Scientist: A glycine, with no side chain to offer, sits amid the hydrophobic and charged residues of this largely helical site. The target is a bacterial DUF433 domain-containing protein, and the binder is a 92-residue minibinder.

Target: MNAHLITVDPEIHSGTPVFFGTRVPIRTLFDHLEAGDALEVFLDDFPSVSRDLAVAVLEEARTGLVADAHPA

Starting binder: MSSLSPAAVILAAMFAKYILRMVRSAGLEPEDVDPESQKIVEVIRSLPEDAPASEVYRRMREALREYGIDEAQALRVLEAARRRRAELRRRQ

Colleague: The binder meets it through helices 1, 3 and 4. Every structure here, and every gain, loss or tie, is computed rather than measured.

Scientist: What happens with L11P, F15L and Y18V in helix 1, plus E71D in helix 4?

Colleague: That variant badly underperforms the start in silico. Binder Leu11 nestles among the target's Ile6, Ile26, Val57, Glu60 and Ala61; proline loses Ile26 and Glu60 and tends to disrupt helices. Leu15 no longer reaches target Phe30, while Val18 and Asp71 keep their predecessors' partners. Poorer hydrophobic packing is plausible, but no single edit can be blamed.

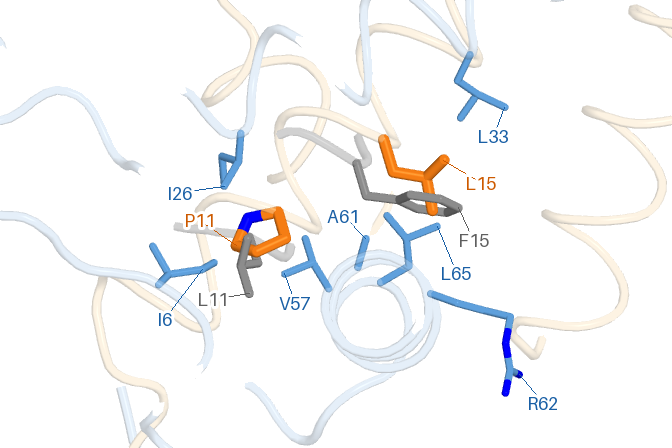
L11P and F15L, with old side chains gray, new ones orange, and target residues including Ile6, Ile26 and Leu65 blue. Throughout, dashed lines are the polar contacts of just the one model drawn; the text follows the consensus of the predictions, so the two can differ.

Scientist: And L11K alone?

Colleague: It is predicted to weaken binding severely, and the binder has no reliable placement. Lysine would put a charge in the mostly hydrophobic pocket that leucine fills, probably at a high cost in lost hydration.

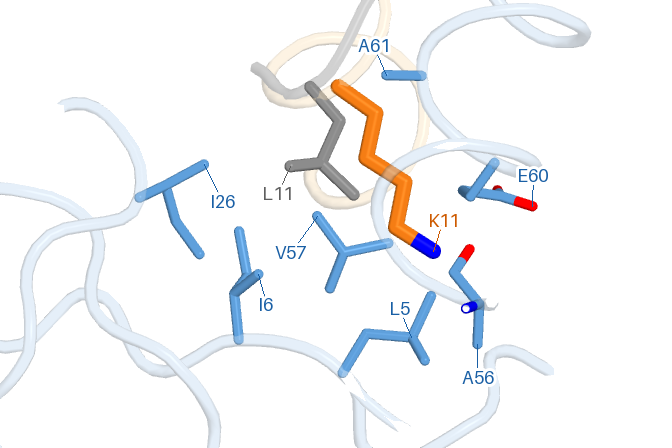
L11K overlaid on the earlier pose, with target Ile6, Ile26 and Val57.

Scientist: What about A12F in helix 1 with L75V in helix 4?

Colleague: The pair is far inferior by the score. Binder Ala12 lies against target Gly64 and Leu65, and binder Leu75 against target Arg62. The new arrangement is too uncertain to read. Phenylalanine may not fit where the helices approach so closely, though L75V could contribute.

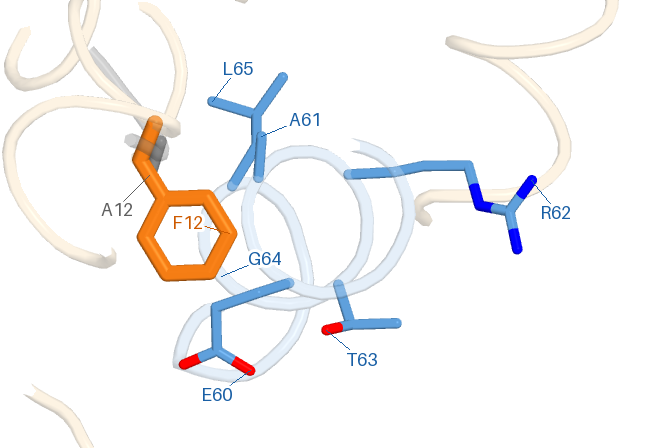
A12F overlaid on the earlier pose, beside target Ala61, Gly64 and Leu65.

Scientist: Suppose two tyrosines change, with Y18Q and Y57R.

Colleague: That is predicted to destabilize the complex greatly, leaving no trustworthy structure. Binder Tyr18 covers target Phe30, Leu33 and Glu34, while Tyr57, in binder helix 3, rests on target Leu65. Flexible polar side chains are presumably poor substitutes for rings on these largely nonpolar patches.

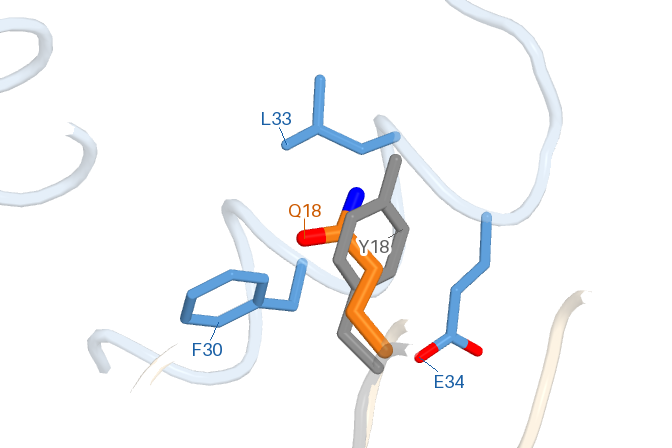
Y18Q overlaid on the earlier pose, with target Phe30, Leu33 and Glu34.

Scientist: How does I10L fare?

Colleague: It ties with the start by the score and is not kept. Either isomer touches target Pro17 from helix 1, suggesting some freedom in side-chain shape.

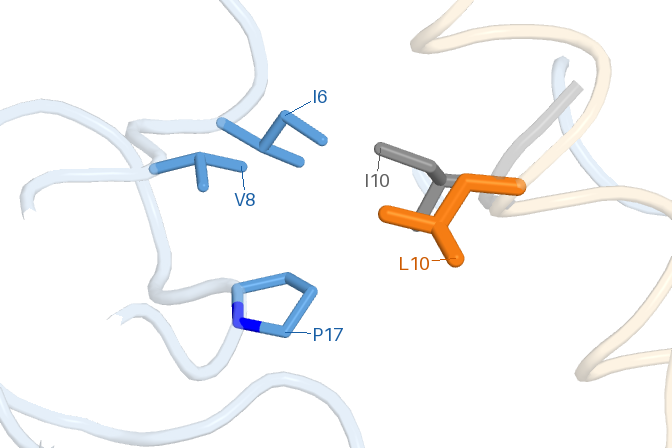
I10L near target Ile6, Val8 and Pro17.

Scientist: And M14L with R85L?

Colleague: Predicted binding is about unchanged, so the start stays. Binder Leu14 retains methionine's contacts with target Ile26 and Phe30 but loses Arg27. In helix 4, Leu85 cannot make arginine's hydrogen bond to the backbone of target Glu34; binder Arg89 takes it over, perhaps compensating. Binder Arg61 also loses its bond to target Gly64.

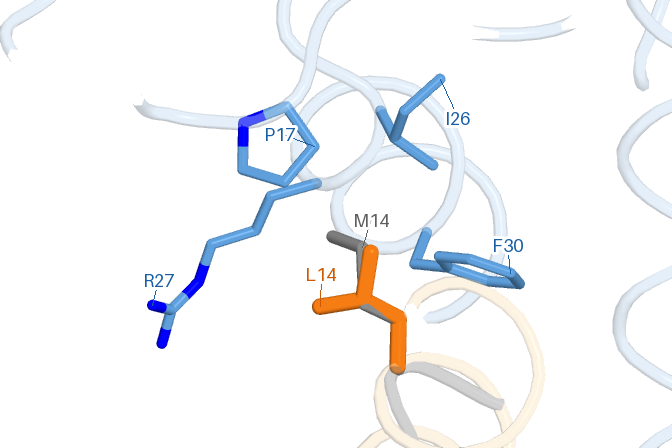
M14L beside target Ile26, Arg27 and Phe30.

Scientist: What comes of S5H, A12W, Y18I and M22R together?

Colleague: They underperform by a wide margin in silico, with no dependable docking. Originally, the binder's loop residue Ser5 has no lasting contact, and Met22 only grazes target Leu33 and Glu34. Tryptophan may crowd target Gly64, and isoleucine removes the ring beside target Phe30, but these effects cannot be separated.

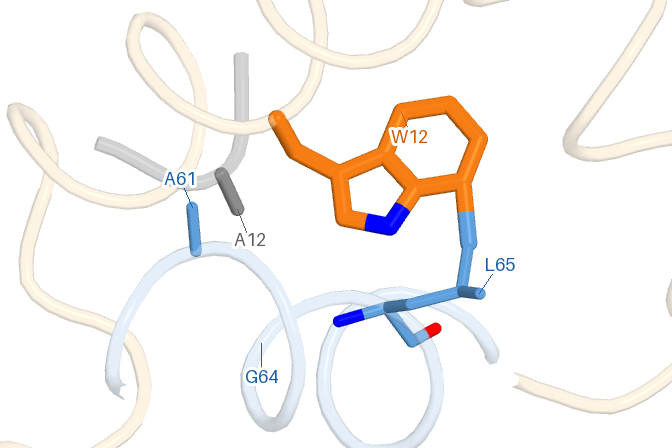
A12W with target Ala61, Gly64 and Leu65.

Scientist: What about L11Y with M60I in helix 3?

Colleague: Binding is predicted to be heavily impaired, and the new contacts are uncertain. Tyrosine brings a larger, hydroxyl-bearing side chain to the pocket by target Ile26 and Val57. Branched isoleucine may also fit target Leu65 less easily than the binder's flexible Met60 does.

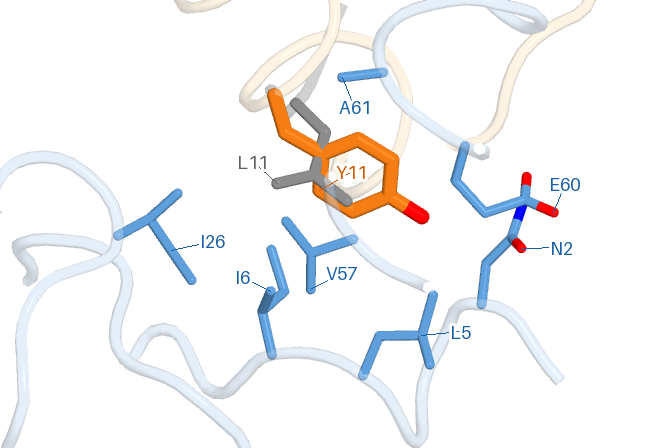
L11Y among target Ile6, Ile26, Val57 and Glu60.

Scientist: And L11W with Y18K?

Colleague: By the score it is far inferior, and no clear binding mode emerges. Tryptophan may overfill leucine's pocket, while lysine gives up the aromatic surface against target Phe30, even if its charge could suit nearby Glu34.

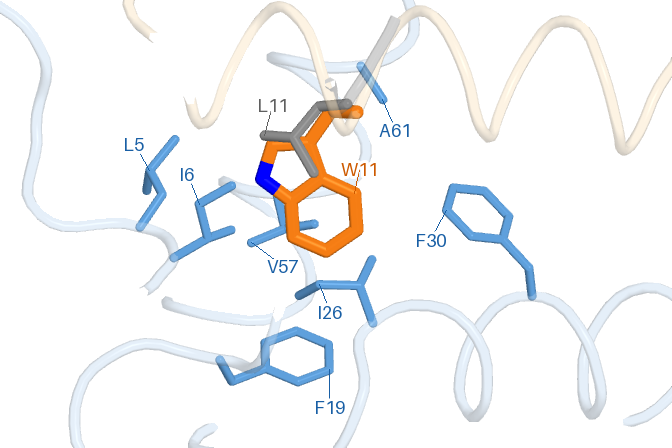
L11W overlaid on the earlier pose, with target Ile6, Phe19, Ile26 and Phe30.

Scientist: What if L11W is paired with Y18I?

Colleague: This too is predicted to weaken binding greatly, again without a reliable structure. Keeping binder position 18 hydrophobic brings no rescue. That casts suspicion on the shared tryptophan, although both variants also lack Tyr18.

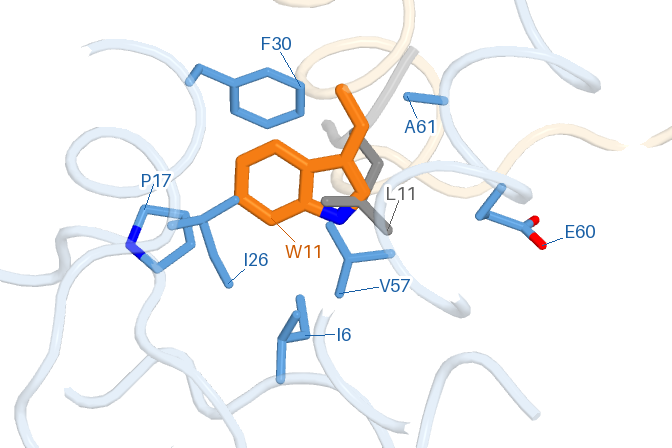
L11W with target Ile6, Pro17, Ile26 and Val57.

Scientist: Farther along helix 1, what does S25R do?

Colleague: It performs about like the start in silico and is not kept. Serine has no steady partner, whereas arginine forms a salt bridge with target Glu34. Elsewhere, binder Glu71 loses its packing against target Arg62. An ion pair competing with water may simply add little.

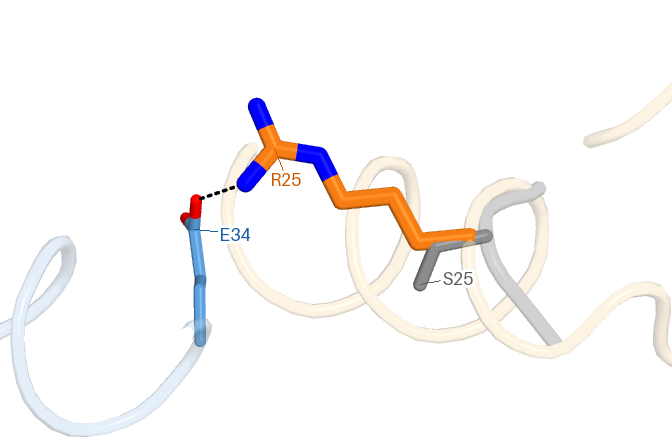
S25R and target Glu34.

Scientist: How about A12G?

Colleague: It is predicted to strengthen binding and becomes the best design so far. Alanine presses against target Gly64 and Leu65; glycine only skims them. Meanwhile, binder Tyr57 gains packing and a backbone hydrogen bond at target Gly64, and binder Ser5 bonds to target Glu60, though binder Arg61 loses its salt bridge to target Asp68. Glycine usually costs helix stability, but removing the methyl group may let neighbors settle closer. That would also fit the losses in variants with large rings here.

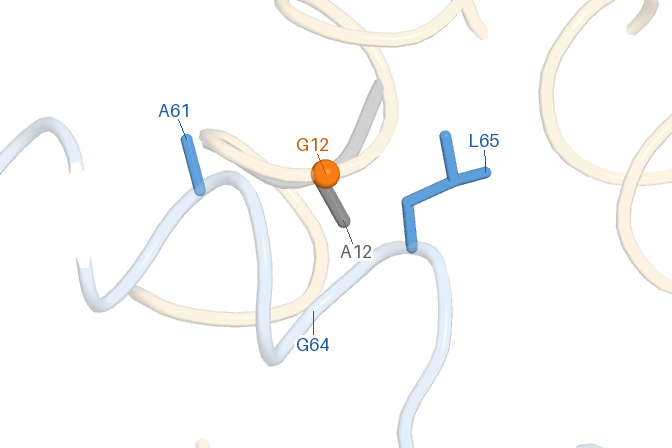
A12G opposite target Ala61, Gly64 and Leu65.

Scientist: With Gly12 carried forward, what do A8Y and R89V do?

Colleague: They underperform the best design so far in silico. Binder Ala8 touches target Glu60, and tyrosine extends to Thr63 and Gly64 as well, but binder Ser5 loses its hydrogen bond. Val89 gives up arginine's faint contact around target Glu34. Either edit could be responsible; wider contact need not mean better fit.

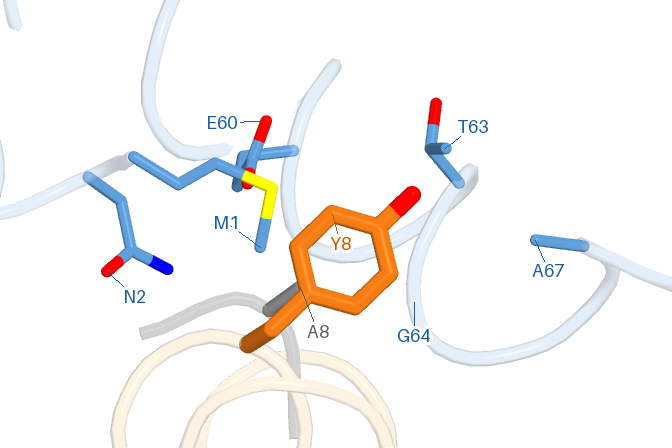
A8Y near target Glu60, Thr63 and Gly64.

Scientist: And S25R together with I40L in helix 2?

Colleague: The pair is superior by the score, and both are kept. Binder Arg25 again bridges to target Glu34, while position 40 has no steady target contact before or after. Since S25R alone is neutral on the starting design, the contacts do not settle where the gain arises.

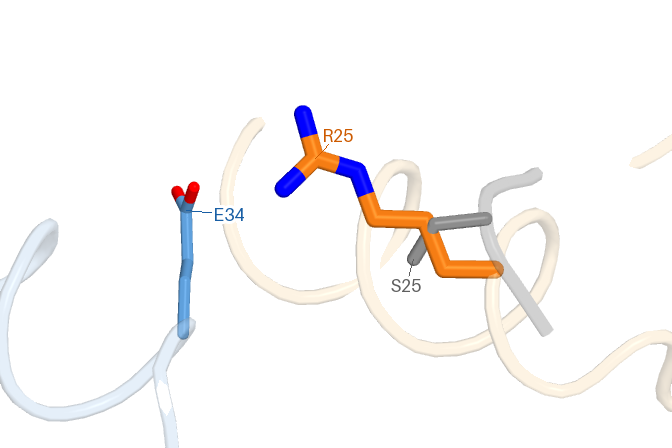
S25R beside target Glu34.

Scientist: What follows from adding A7T, I69L, D70G and A74V?

Colleague: They are predicted to stabilize the complex, and all four join the best design so far. In helix 1, Thr7 keeps alanine's contact with target Ile6 and adds Leu5. In helix 4, Val74 reaches target Val66, which alanine does not. Binder loop positions 69 and 70 stay out of steady contact. Extra hydrophobic packing may explain the gain, but no edit is isolated.

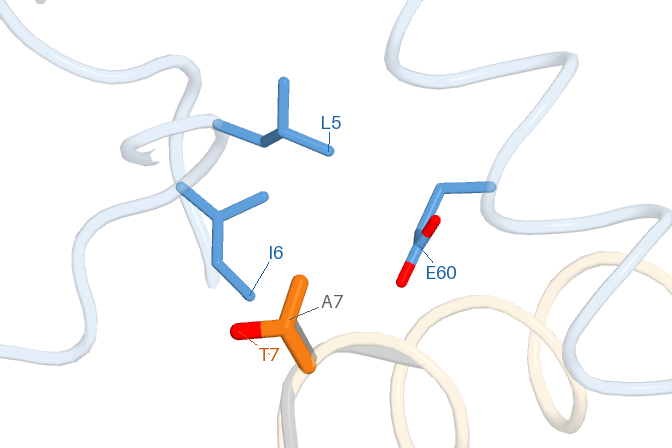
A7T with target Leu5, Ile6 and Glu60.

Scientist: What does R61E do in helix 3?

Colleague: It is predicted to impair binding severely, and the binder cannot be placed with confidence. Binder Arg61 hydrogen-bonds to the backbone of target Gly64 and Leu65 and leans on that leucine. Glutamate cannot donate those bonds, and target Asp68 may repel it.

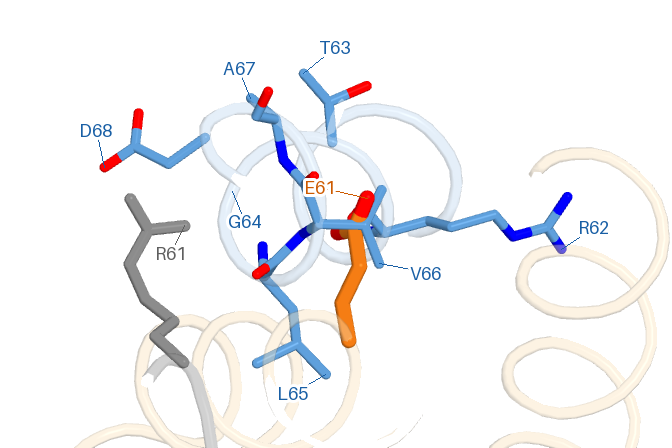
R61E overlaid on the earlier pose, with target Gly64, Leu65 and Asp68.

Scientist: And R21H in helix 1?

Colleague: The score hardly moves, so binder Arg21 stays. In this design arginine lies against target Glu34; histidine does likewise and adds a hydrogen bond. Either polar side chain seems acceptable.

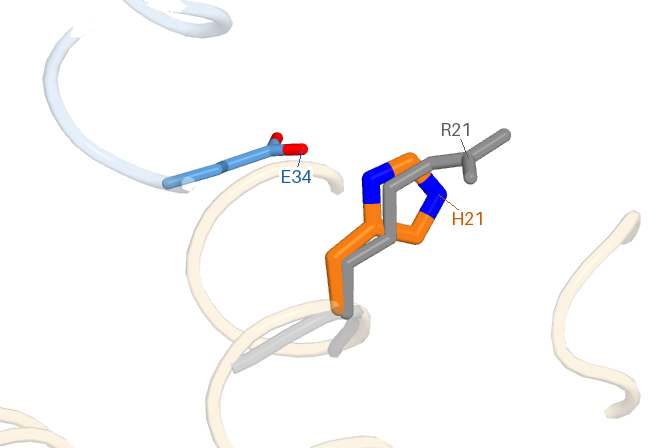
R21H next to target Glu34.

Scientist: How do L4R, I10V, R21K and E71W fare?

Colleague: Together they are predicted to weaken binding. In the binder's opening loop, Arg4 loses leucine's contacts with target Gly64 and Ala67. Trp71 forfeits the salt bridge to target Arg62, and binder Val74 and Leu75 lose touch with target Val66 and Arg62, respectively. Binder Val10 and Lys21 keep the same partners, so positions 4 and 71 are likelier, though unproven, causes.

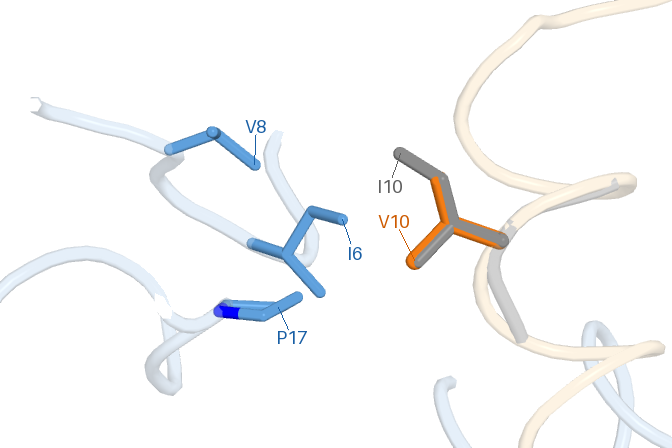
I10V near target Ile6, Val8 and Pro17.

Scientist: What about R25M?

Colleague: It is level with the best design so far in silico, and Arg25 remains. Methionine replaces the salt bridge to target Glu34 with simple packing, again suggesting that this charge pair matters little.

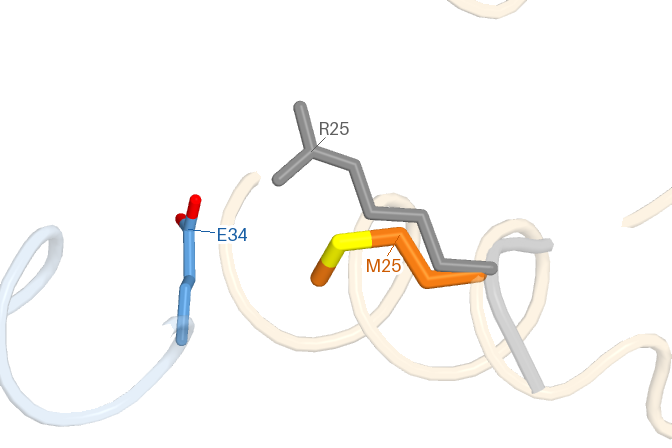
R25M alongside target Glu34.

Scientist: Which design is best overall?

Colleague: The one carrying A7T, A12G, S25R, I40L, I69L, D70G and A74V. It far outperforms the start in silico, with a confidently predicted interface.

Its sequence: MSSLSPTAVILGAMFAKYILRMVRRAGLEPEDVDPESQKLVEVIRSLPEDAPASEVYRRMREALREYGLGEAQVLRVLEAARRRRAELRRRQ

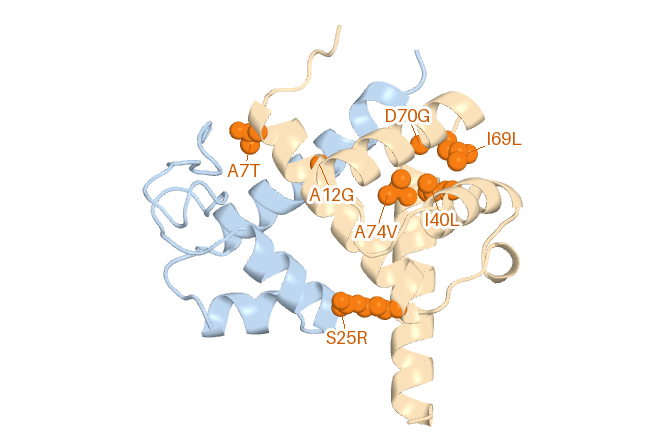
The final complex, with the target pale blue, the binder pale orange, and side chains differing from the start as orange spheres.

Scientist: So what does this target want from a binder?

Colleague: The predictions favor a hydrophobic face on helix 1, with Leu11 in the pocket lined by target Ile6, Ile26 and Val57, and binder Met14, Phe15 and Tyr18 around target Phe30. Opposite target Gly64, they favor glycine at binder position 12. From helix 3, Tyr57 and Arg61 supply hydrogen bonds to the target backbone and, with Met60, cover target Leu65. Helix 4 offers acidic Glu71 to target Arg62 and nonpolar Val74 to target Val66, though neither is tested alone.

Binder position 10 accepts isoleucine or leucine, and positions 21 and 25 tolerate different ways of meeting target Glu34. The clearest things to avoid in the binder are lysine at 11 and glutamate at 61. Combined edits also argue, less directly, against proline at 11, large rings at 11 or 12, and giving up Tyr18.